# A nanobody against a MazF family protein

A single arginine, near the start of the target's chain, stood in a loop beside a surface of helices and strands rich in leucine and isoleucine. The target was a MazF family transcriptional regulator from a marine sediment metagenome, or possibly one domain of it.

Target sequence: MELRRGHIISINKKEWQHSKSKPYRPALVVIEGKGEYTIAAPITHVKKRNKYCIEIHSPDDLVEGSLKYKVSYIKVNDTQPISNKSIRKIIGRINQEKIKEVLTILDEILEKKLIK

Starting nanobody: EVQLVESGGGLVQPGGSLRLSCAASGVTFSDSIMGWFRQAPGKGREFVATHHENEDGVRTNYADSVKGRFTISRDNAGNSVYLQMNSLRAEDTAVYYCLFVYVANLFTPDGPKYWGQGTQVTVSS

Here is the predicted structure of the unmutated complex.
């Protein structure tokens, strides 16, 4: 599986459910994975007021695939390493305009992590 | 193992210029940030400048106290970073430390940051 920035992946997010066979959650690949981990931001349908969350519309903001909900939110502030073993499949890819939005927010987050 | 070697420090008069260099070894070509911090005697380590280059572009950041006087740059291979310091002031006197960090390490609780041993800059008349 060849992951690239902007891919939407389905992951087994155990912290959301008590059973590992239960739902896979979408996430956005932010930094291309090497070895055992990929850096990804969770995607949720629950509206977030946080300036670090980016609204996406399926299918308008996707170049490939789809999301379950017409409107979803990329939680860029919750970007985290995920095990490659928990990735089920690629379910889509966001367009260039959305990638640029994500990178702008990511740069602000990186600045805070590094300077603080 | 990542190793950083700073050079270019020294004694200079107010208004003068210096160029600091930092060469990284033991690195891979991964998404990374390089930069400079400084520490004056009796004070904490202070941010000076950072350089982040990847396929999507270049982003630089500067502390307010050095904006317009200092310029950070990075070579094409991304293994070396430079700090051009112009219009130096007494308040710029400090040990300057080079930083290297893989961006992925900033998203893990124990992600390592790599520091050089420092180079002394002294601005005195």
């Amino acid at each position: 599986m060849e992951l690239r920035r902007g891919h939407i992946i389905s992951i087994n997010k155990k912290e959301w459910q008590h059973s590992k066979s239960k739902p896979y959650r979408p996430a956005l690949v932010v930094i291309e994975g090497k070895g055992e981990y990929t850096i990804a931001a969770p995607i949720t349908h629950v509206k977030k007021r946080n300036k670090y969350c980016i609204e996406i519309h399926s299918p308008d903001d996707l170049v490939e695939g789809s999301l379950k909900y017409k409107v979803s939110y990329i939680k860029v502030n919750d970007t985290q390493p995920i095990s490659n073993k928990s990735i089920r499949k690629i379910i889509g890819r966001i367009n260039q305009e959305k990638i640029k939005e994500v990178l702008t927010i990511l740069d602000e987050i990186l600045e805070k992590k590094l300077i603080k | 193992e990542v190793q950083l070697v700073e050079s270019g420090g020294g004694l200079v008069q107010p208004g003068g210029s210096l160029r600091l260099s930092c060469a990284a070894s033991g690195v891979t070509f991964s998404d990374s940030i390089m930069g400079w911090f400084r520490q004056a005697p009796g004070k904490g380590r202070e941010f000076v400048a950072t350089h982040h280059e990847n396929e999507d572009g270049v982003r630089t950041n500067y502390a307010d106290s050095v904006k317009g006087r200092f310029t950070i740059s990075r070579d094409n291979a991304g293994n070396s970073v430079y700090l051009q310091m112009n219009s130096l002031r007494a308040e710029d006197t400090a040990v300057y430390y080079c930083l290297f960090v893989y961006v992925a390490n900033l998203f893990t609780p124990d992600g390592p940051k790599y520091w050089g041993q420092g180079t002394q800059v002294t601005v005195s008349s």

Nothing here was measured; every structure and every effect on binding was predicted. Numbering runs sequentially along each chain, without an antibody scheme.

At the outset, the binder's CDR3 loop lay against nonpolar target residues, including Ile31, Ile39 and Leu110. Its Asp31 and Asp56 paired with the target's Arg5, and its Arg59 with the target's Asp107. Each step mutated the template, meaning the best binder so far.

## Step 1: arginine 59 to asparagine, leucine 106 to lysine, threonine 108 to arginine

These three mutations gave a much worse predicted binder, in a different pose. In CDR2, position 59 lost its salt bridge to target Asp107. In CDR3, the lysine kept only target Leu110 of the leucine's three partners, and the new arginine gave up target Pro81. Adding charges against nonpolar residues was probably costly. The template was kept.

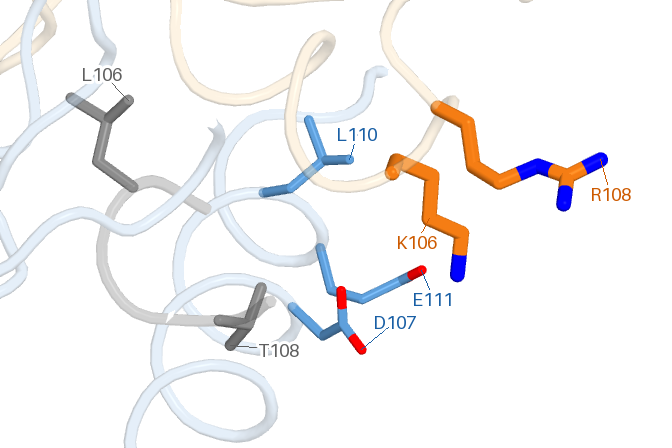
Leucine 106 to lysine and threonine 108 to arginine near target Asp107, Leu110 and Glu111, with the old binder laid onto the new pose (old side chains gray, new orange, target blue). Here and below, any dashes link polar atoms that lie close in one sampled model; a bond that most other predictions lack is treated as absent in the text.

## Step 2: threonine 50 to methionine, arginine 59 to asparagine, phenylalanine 107 to isoleucine

Due to these mutations, the predicted interaction was undermined. In CDR2, the methionine reached target Glu111 and Leu114, and the asparagine hydrogen-bonded to target Asp107. In CDR3, however, the phenylalanine had nestled among target Ile31, Ile39, Thr79, Leu106, Leu110 and Lys113, whereas isoleucine held only Thr79. All three were dropped.

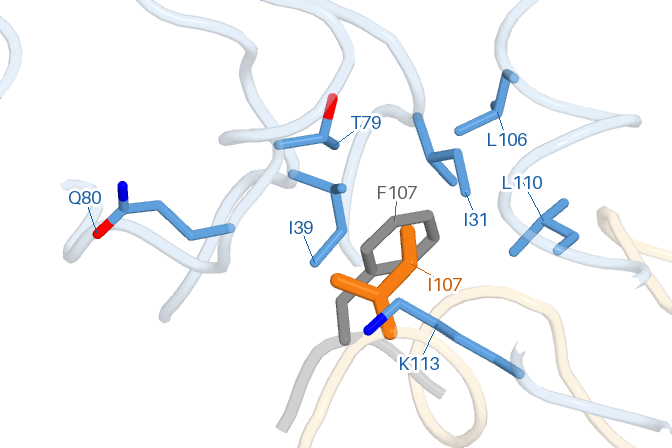
Phenylalanine 107 to isoleucine, with target Ile31, Ile39, Thr79 and Leu110.

## Step 3: phenylalanine 107 to asparagine

The modelled interaction between the target and this variant suffered severely, and the template stayed. No reliable pose emerged. A small polar amide was presumably a poor substitute for a ring in a largely nonpolar pocket.

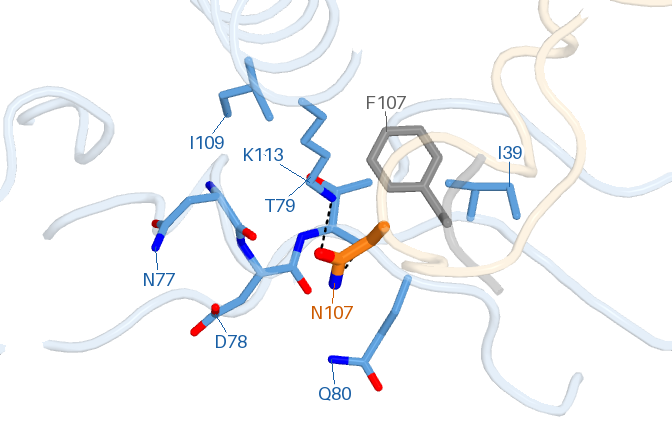
Phenylalanine 107 to asparagine, with target Ile39, Thr79 and Lys113.

## Step 4: phenylalanine 107 to alanine

The alanine variant showed poorer predicted binding and was discarded. Its methyl group merely grazed the pocket, and the binder's salt bridges from Asp56 and Arg59 disappeared too. The ring may have helped to seat the whole nanobody.

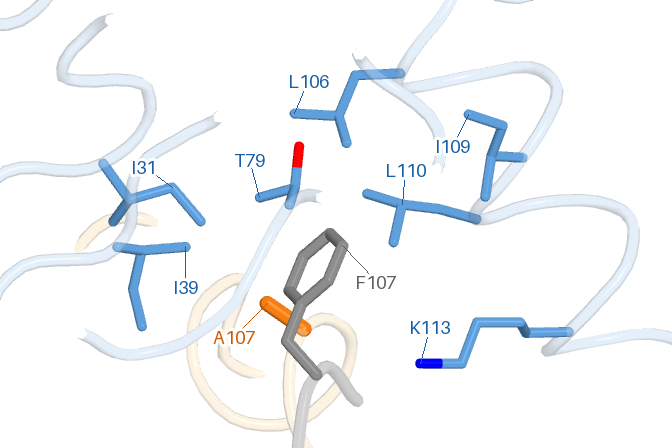
Phenylalanine 107 to alanine, with target Ile31, Ile39, Leu106 and Leu110.

## Step 5: phenylalanine 107 to isoleucine

Given isoleucine alone, predicted binding dropped. It rested on target Thr79 and Gln80, away from the pocket's nonpolar residues, and the binder's Leu106 lost its backbone hydrogen bond to target Lys113. Size and shape apparently mattered as well as hydrophobicity, and this mutation could by itself account for step 2. Phenylalanine remained.

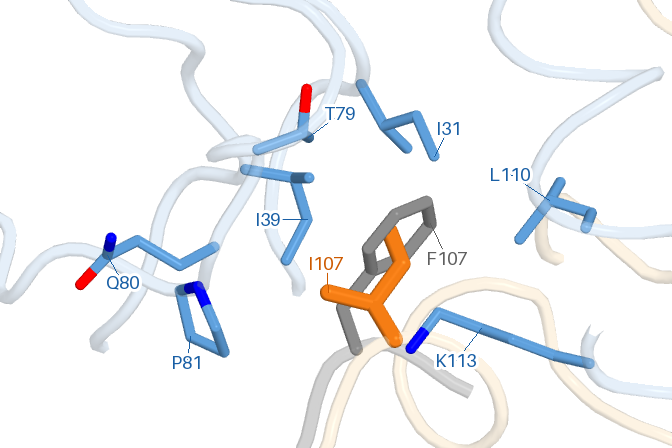
Phenylalanine 107 to isoleucine, with target Ile39, Thr79, Gln80 and Leu110.

## Step 6: asparagine 105 to aspartate, threonine 108 to leucine

These CDR3 mutations gave a better predicted binder, which became the template. The asparagine had lacked a steady partner, but aspartate formed a salt bridge with target Lys34. Leucine kept the threonine's contact with target Pro81 and also reached the ring of Tyr37. Either charge pairing or broader nonpolar packing could have supplied the gain.

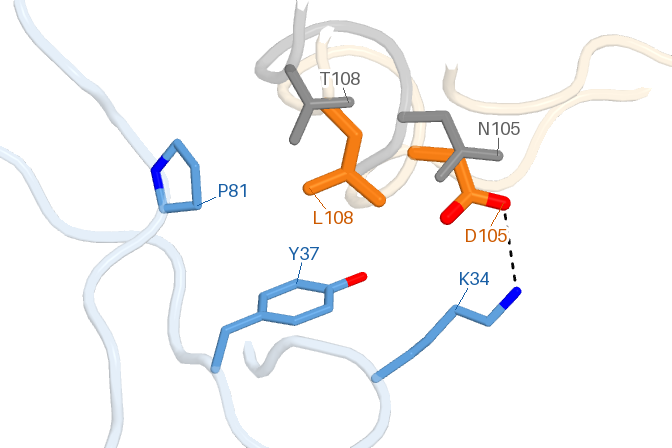
Threonine 108 to leucine and asparagine 105 to aspartate, with target Lys34, Tyr37 and Pro81.

## Step 7: leucine 108 to valine

With valine at 108, the predicted interaction was essentially undisturbed. The shorter side chain kept target Tyr37 but lost Pro81, suggesting that reaching both was not essential. Leucine stayed in the template.

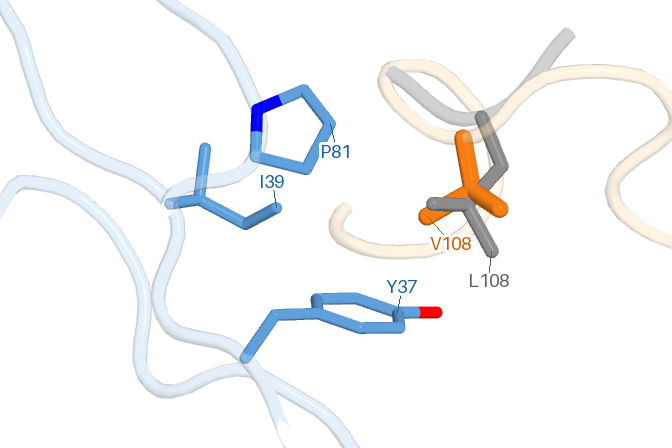
Leucine 108 to valine, with target Tyr37, Ile39 and Pro81.

## Step 8: aspartate 56 to phenylalanine

The modelled interaction with this CDR2 variant benefited, and it became the template. By now the aspartate lay against target Lys100 and Leu103, without its original salt bridge. Phenylalanine kept both contacts and extended along the helix to Gln96 and Ile99. A ring probably covered this hydrocarbon surface better than a carboxylate could.

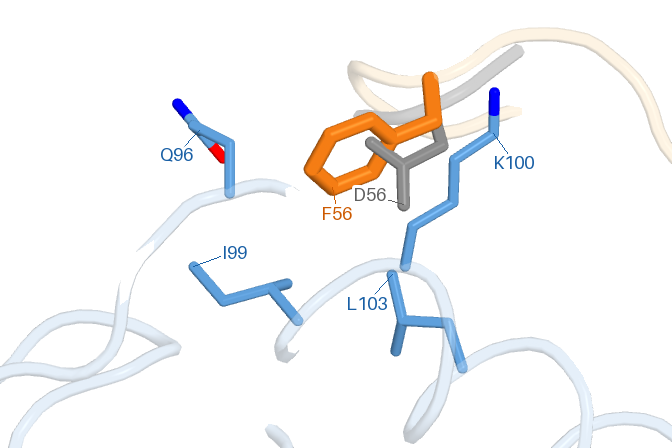
Aspartate 56 to phenylalanine, with target Gln96, Ile99, Lys100 and Leu103.

## Step 9: asparagine 54 to serine, phenylalanine 107 to asparagine

This variant showed far poorer predicted binding and was rejected. It had no dependable pose. In CDR2, the binder's Asn54 had only brushed target Arg5 and Leu103, so the likelier cause was the mutation at 107, which had done the same alone.

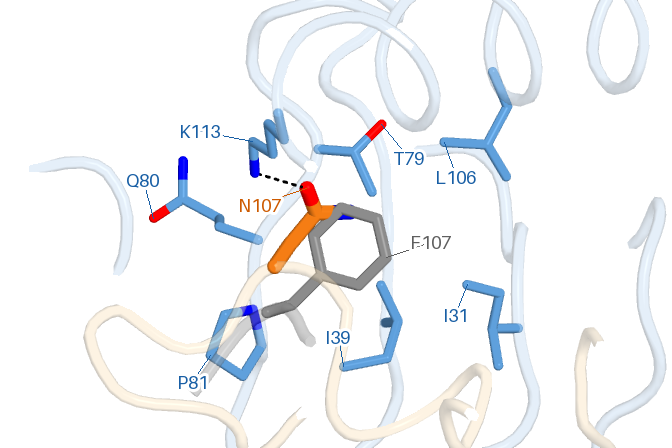
Phenylalanine 107 to asparagine, with target Ile31, Ile39, Thr79 and Leu106.

## Step 10: aspartate 31 to isoleucine, phenylalanine 56 to tyrosine, leucine 108 to isoleucine

Given these mutations, predicted binding fell, and the template stood. In CDR1, an uncharged isoleucine could not keep the salt bridge to target Arg5. The tyrosine lost target Gln96, while the isoleucine at 108 left target Tyr37 and scarcely met Pro81. Any of these losses may have contributed.

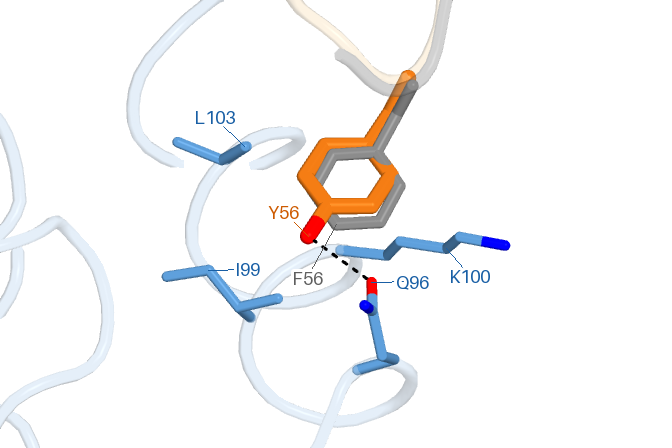
Phenylalanine 56 to tyrosine, with target Gln96, Ile99, Lys100 and Leu103.

## Step 11: glycine 57 to serine

This CDR2 mutation brought no appreciable change in predicted binding and was not kept. Neither residue made lasting contact with the target.

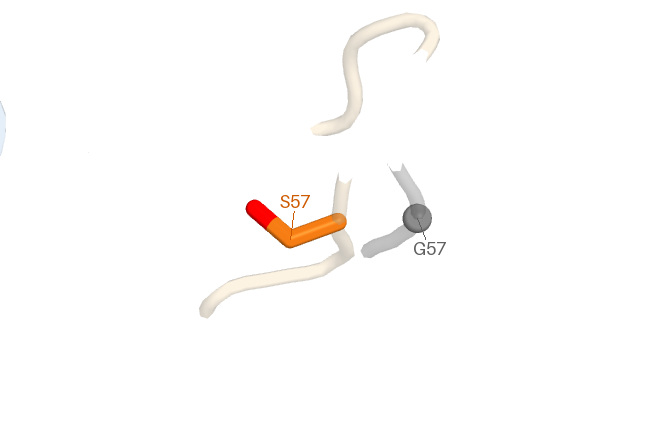
Glycine 57 to serine, with no target residue close enough to draw.

## Step 12: asparagine 54 to arginine, phenylalanine 56 to tyrosine, leucine 106 to proline

Under these mutations, the predicted interaction was largely undisturbed. The arginine packed against target Leu103 and paired with Asp107, but approached the like charge of Arg5, which lost its bridge to the binder's Asp31. The tyrosine kept only target Lys100 and Leu103, and the proline exchanged target Lys113 and Leu114 for Leu110. Gains and losses may have cancelled. The template was unchanged.

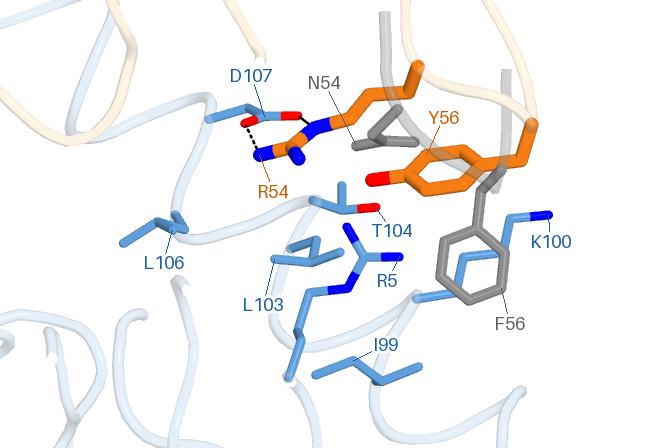
Phenylalanine 56 to tyrosine and asparagine 54 to arginine, with target Arg5, Lys100, Leu103 and Asp107.

## Step 13: phenylalanine 56 to tryptophan, valine 103 to methionine, leucine 108 to isoleucine

The modelled interaction with this variant suffered greatly, and it was set aside. Tryptophan traded target Gln96 and Lys100 for Arg5. In CDR3, methionine added target Leu106 to the valine's Ile31 and Leu110, while the isoleucine kept only target Tyr37. The larger side chains may have fitted poorly, but the contacts did not explain so large a loss.

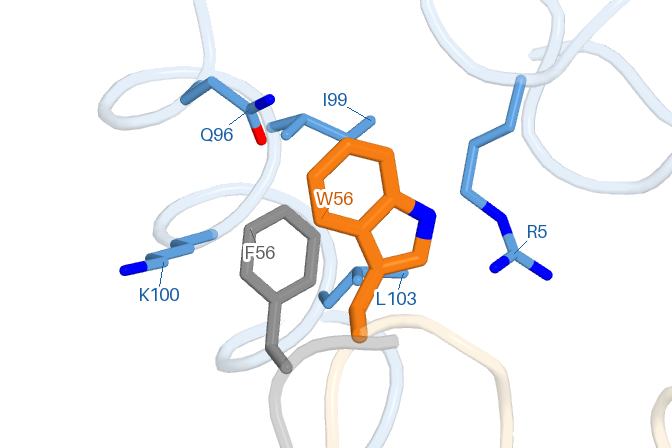
Phenylalanine 56 to tryptophan, with target Arg5, Gln96, Ile99, Lys100 and Leu103.

## Step 14: aspartate 31 to glutamate, asparagine 54 to histidine, lysine 113 to arginine

This variant showed better predicted binding and became the template. Glutamate preserved the salt bridge to target Arg5, and histidine settled against target Leu103. In CDR3, the binder's lysine had hardly reached the target, whereas arginine hydrogen-bonded to the backbone of target Lys113 and Leu114. Its guanidinium group plausibly suited exposed carbonyls near the helix end, although no mutation was tested alone.

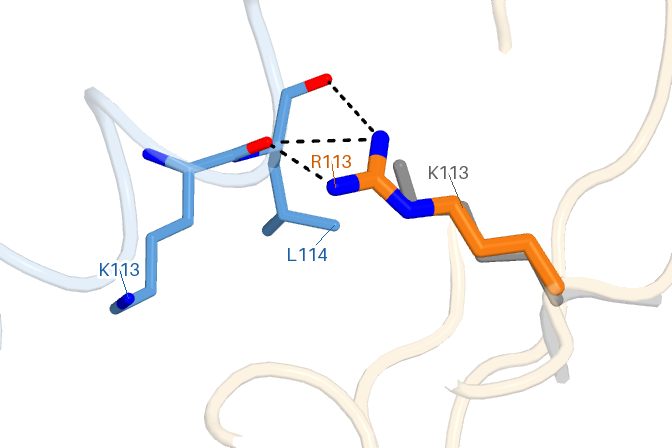
Lysine 113 to arginine in the binder, with target Lys113 and Leu114.

## Step 15: arginine 59 to alanine

Given alanine at 59, predicted binding stayed about level, although the salt bridge to target Asp107 vanished. Such pairs can contribute little because both charges must shed water, and this one seemed dispensable here. The template kept its arginine.

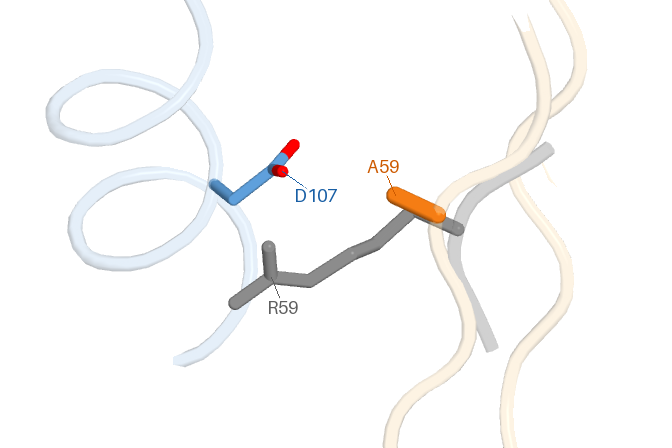
Arginine 59 to alanine, with target Asp107.

## Step 16: threonine 50 to methionine

This mutation made no real difference to predicted binding and was not adopted. Threonine had just grazed target Leu114; the longer methionine packed against it and Glu111. Meanwhile the binder's Leu106 lost target Leu110 and its hydrogen bond to target Lys113, perhaps offsetting the gain.

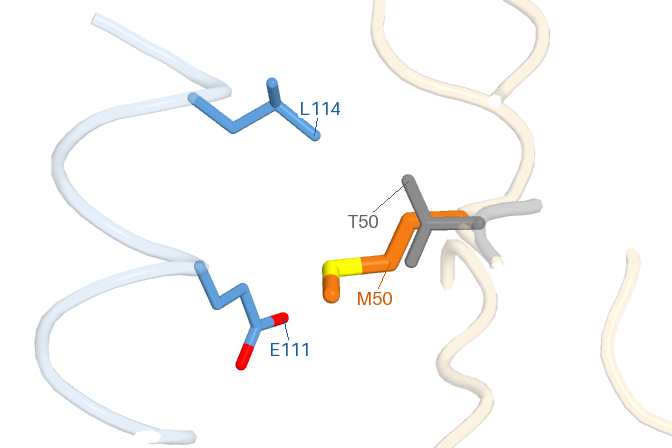
Threonine 50 to methionine, with target Glu111 and Leu114.

## Step 17: serine 30 to glutamine, phenylalanine 56 to tyrosine

With these mutations, the predicted interaction was little disturbed, and the template stood. In CDR1, glutamine turned a glancing contact with target Lys34 into packing. Tyrosine retained all the phenylalanine's partners, so its hydroxyl appeared tolerable, with no evident advantage.

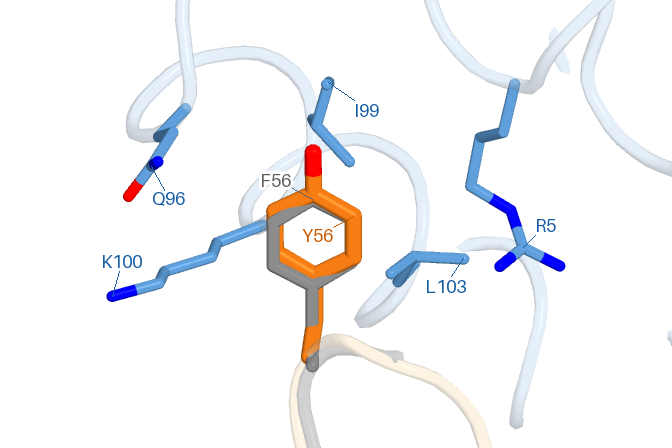
Phenylalanine 56 to tyrosine, with target Gln96, Ile99, Lys100 and Leu103.

## Step 18: histidine 54 to tyrosine, arginine 59 to lysine, leucine 106 to asparagine

The modelled interaction with this variant suffered heavily, and it was rejected. The tyrosine left target Leu103, and the lysine touched target Asp107 without a salt bridge. The asparagine exchanged the leucine's packing on target Leu110, Lys113 and Leu114 for a hydrogen bond to the Leu110 backbone. Lost nonpolar cover was a plausible cause, though it was not isolated.

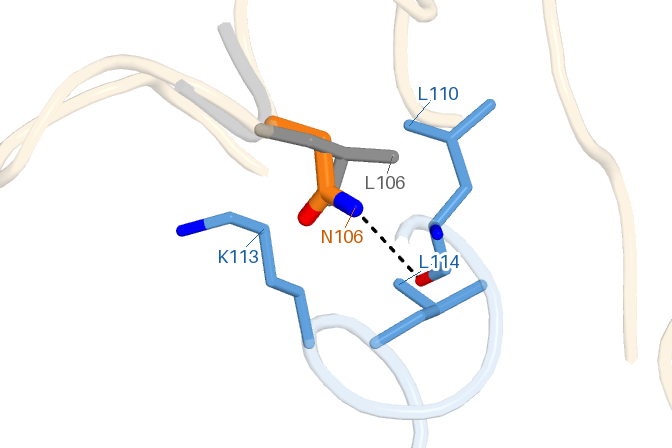
Leucine 106 to asparagine, with target Leu110, Lys113 and Leu114.

## The final design

The best design came from step 14 and also carried the mutations of steps 6 and 8. It was predicted to bind far better than the starting nanobody, with a confidently modelled interface.

Final nanobody: EVQLVESGGGLVQPGGSLRLSCAASGVTFSESIMGWFRQAPGKGREFVATHHEHEFGVRTNYADSVKGRFTISRDNAGNSVYLQMNSLRAEDTAVYYCLFVYVADLFLPDGPRYWGQGTQVTVSS

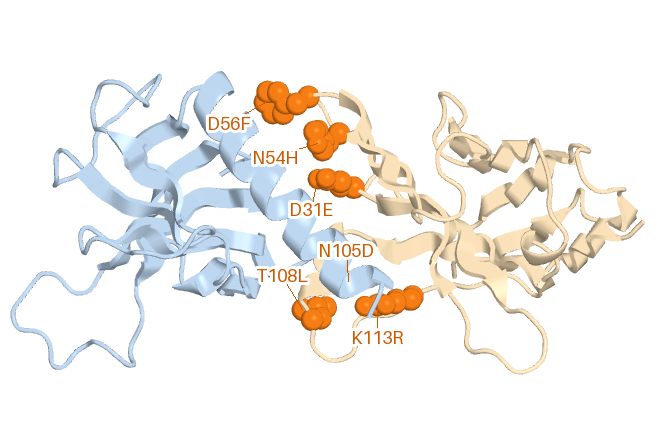
The final complex, with the target pale blue, the binder pale orange and the side chains that differ from the start as orange spheres.

## What the target wants from a binder

The predictions most clearly favored two phenylalanines on the binder: one at 107, in the pocket around target Ile39, Leu106 and Leu110, and one at 56, over target Ile99, Lys100 and Leu103. Tyrosine seemed tolerable at 56. Nonpolar residues supported these, with the binder's Val103 and Leu106 against target Leu110, and leucine or valine at 108 against target Tyr37.

On evidence from combined mutations, the models also favored acidic residues at binder positions 31 and 105, facing target Arg5 and Lys34, histidine at 54 against target Leu103, and arginine at 113 meeting the target's backbone. The mutations tried singly at 50, 57 and 59 mattered little.

The predictions argued above all against smaller or polar residues at binder position 107. More tentatively, they discouraged polar or charged residues at 106, loss of the acid at 31, and the combination of tryptophan at 56, methionine at 103 and isoleucine at 108.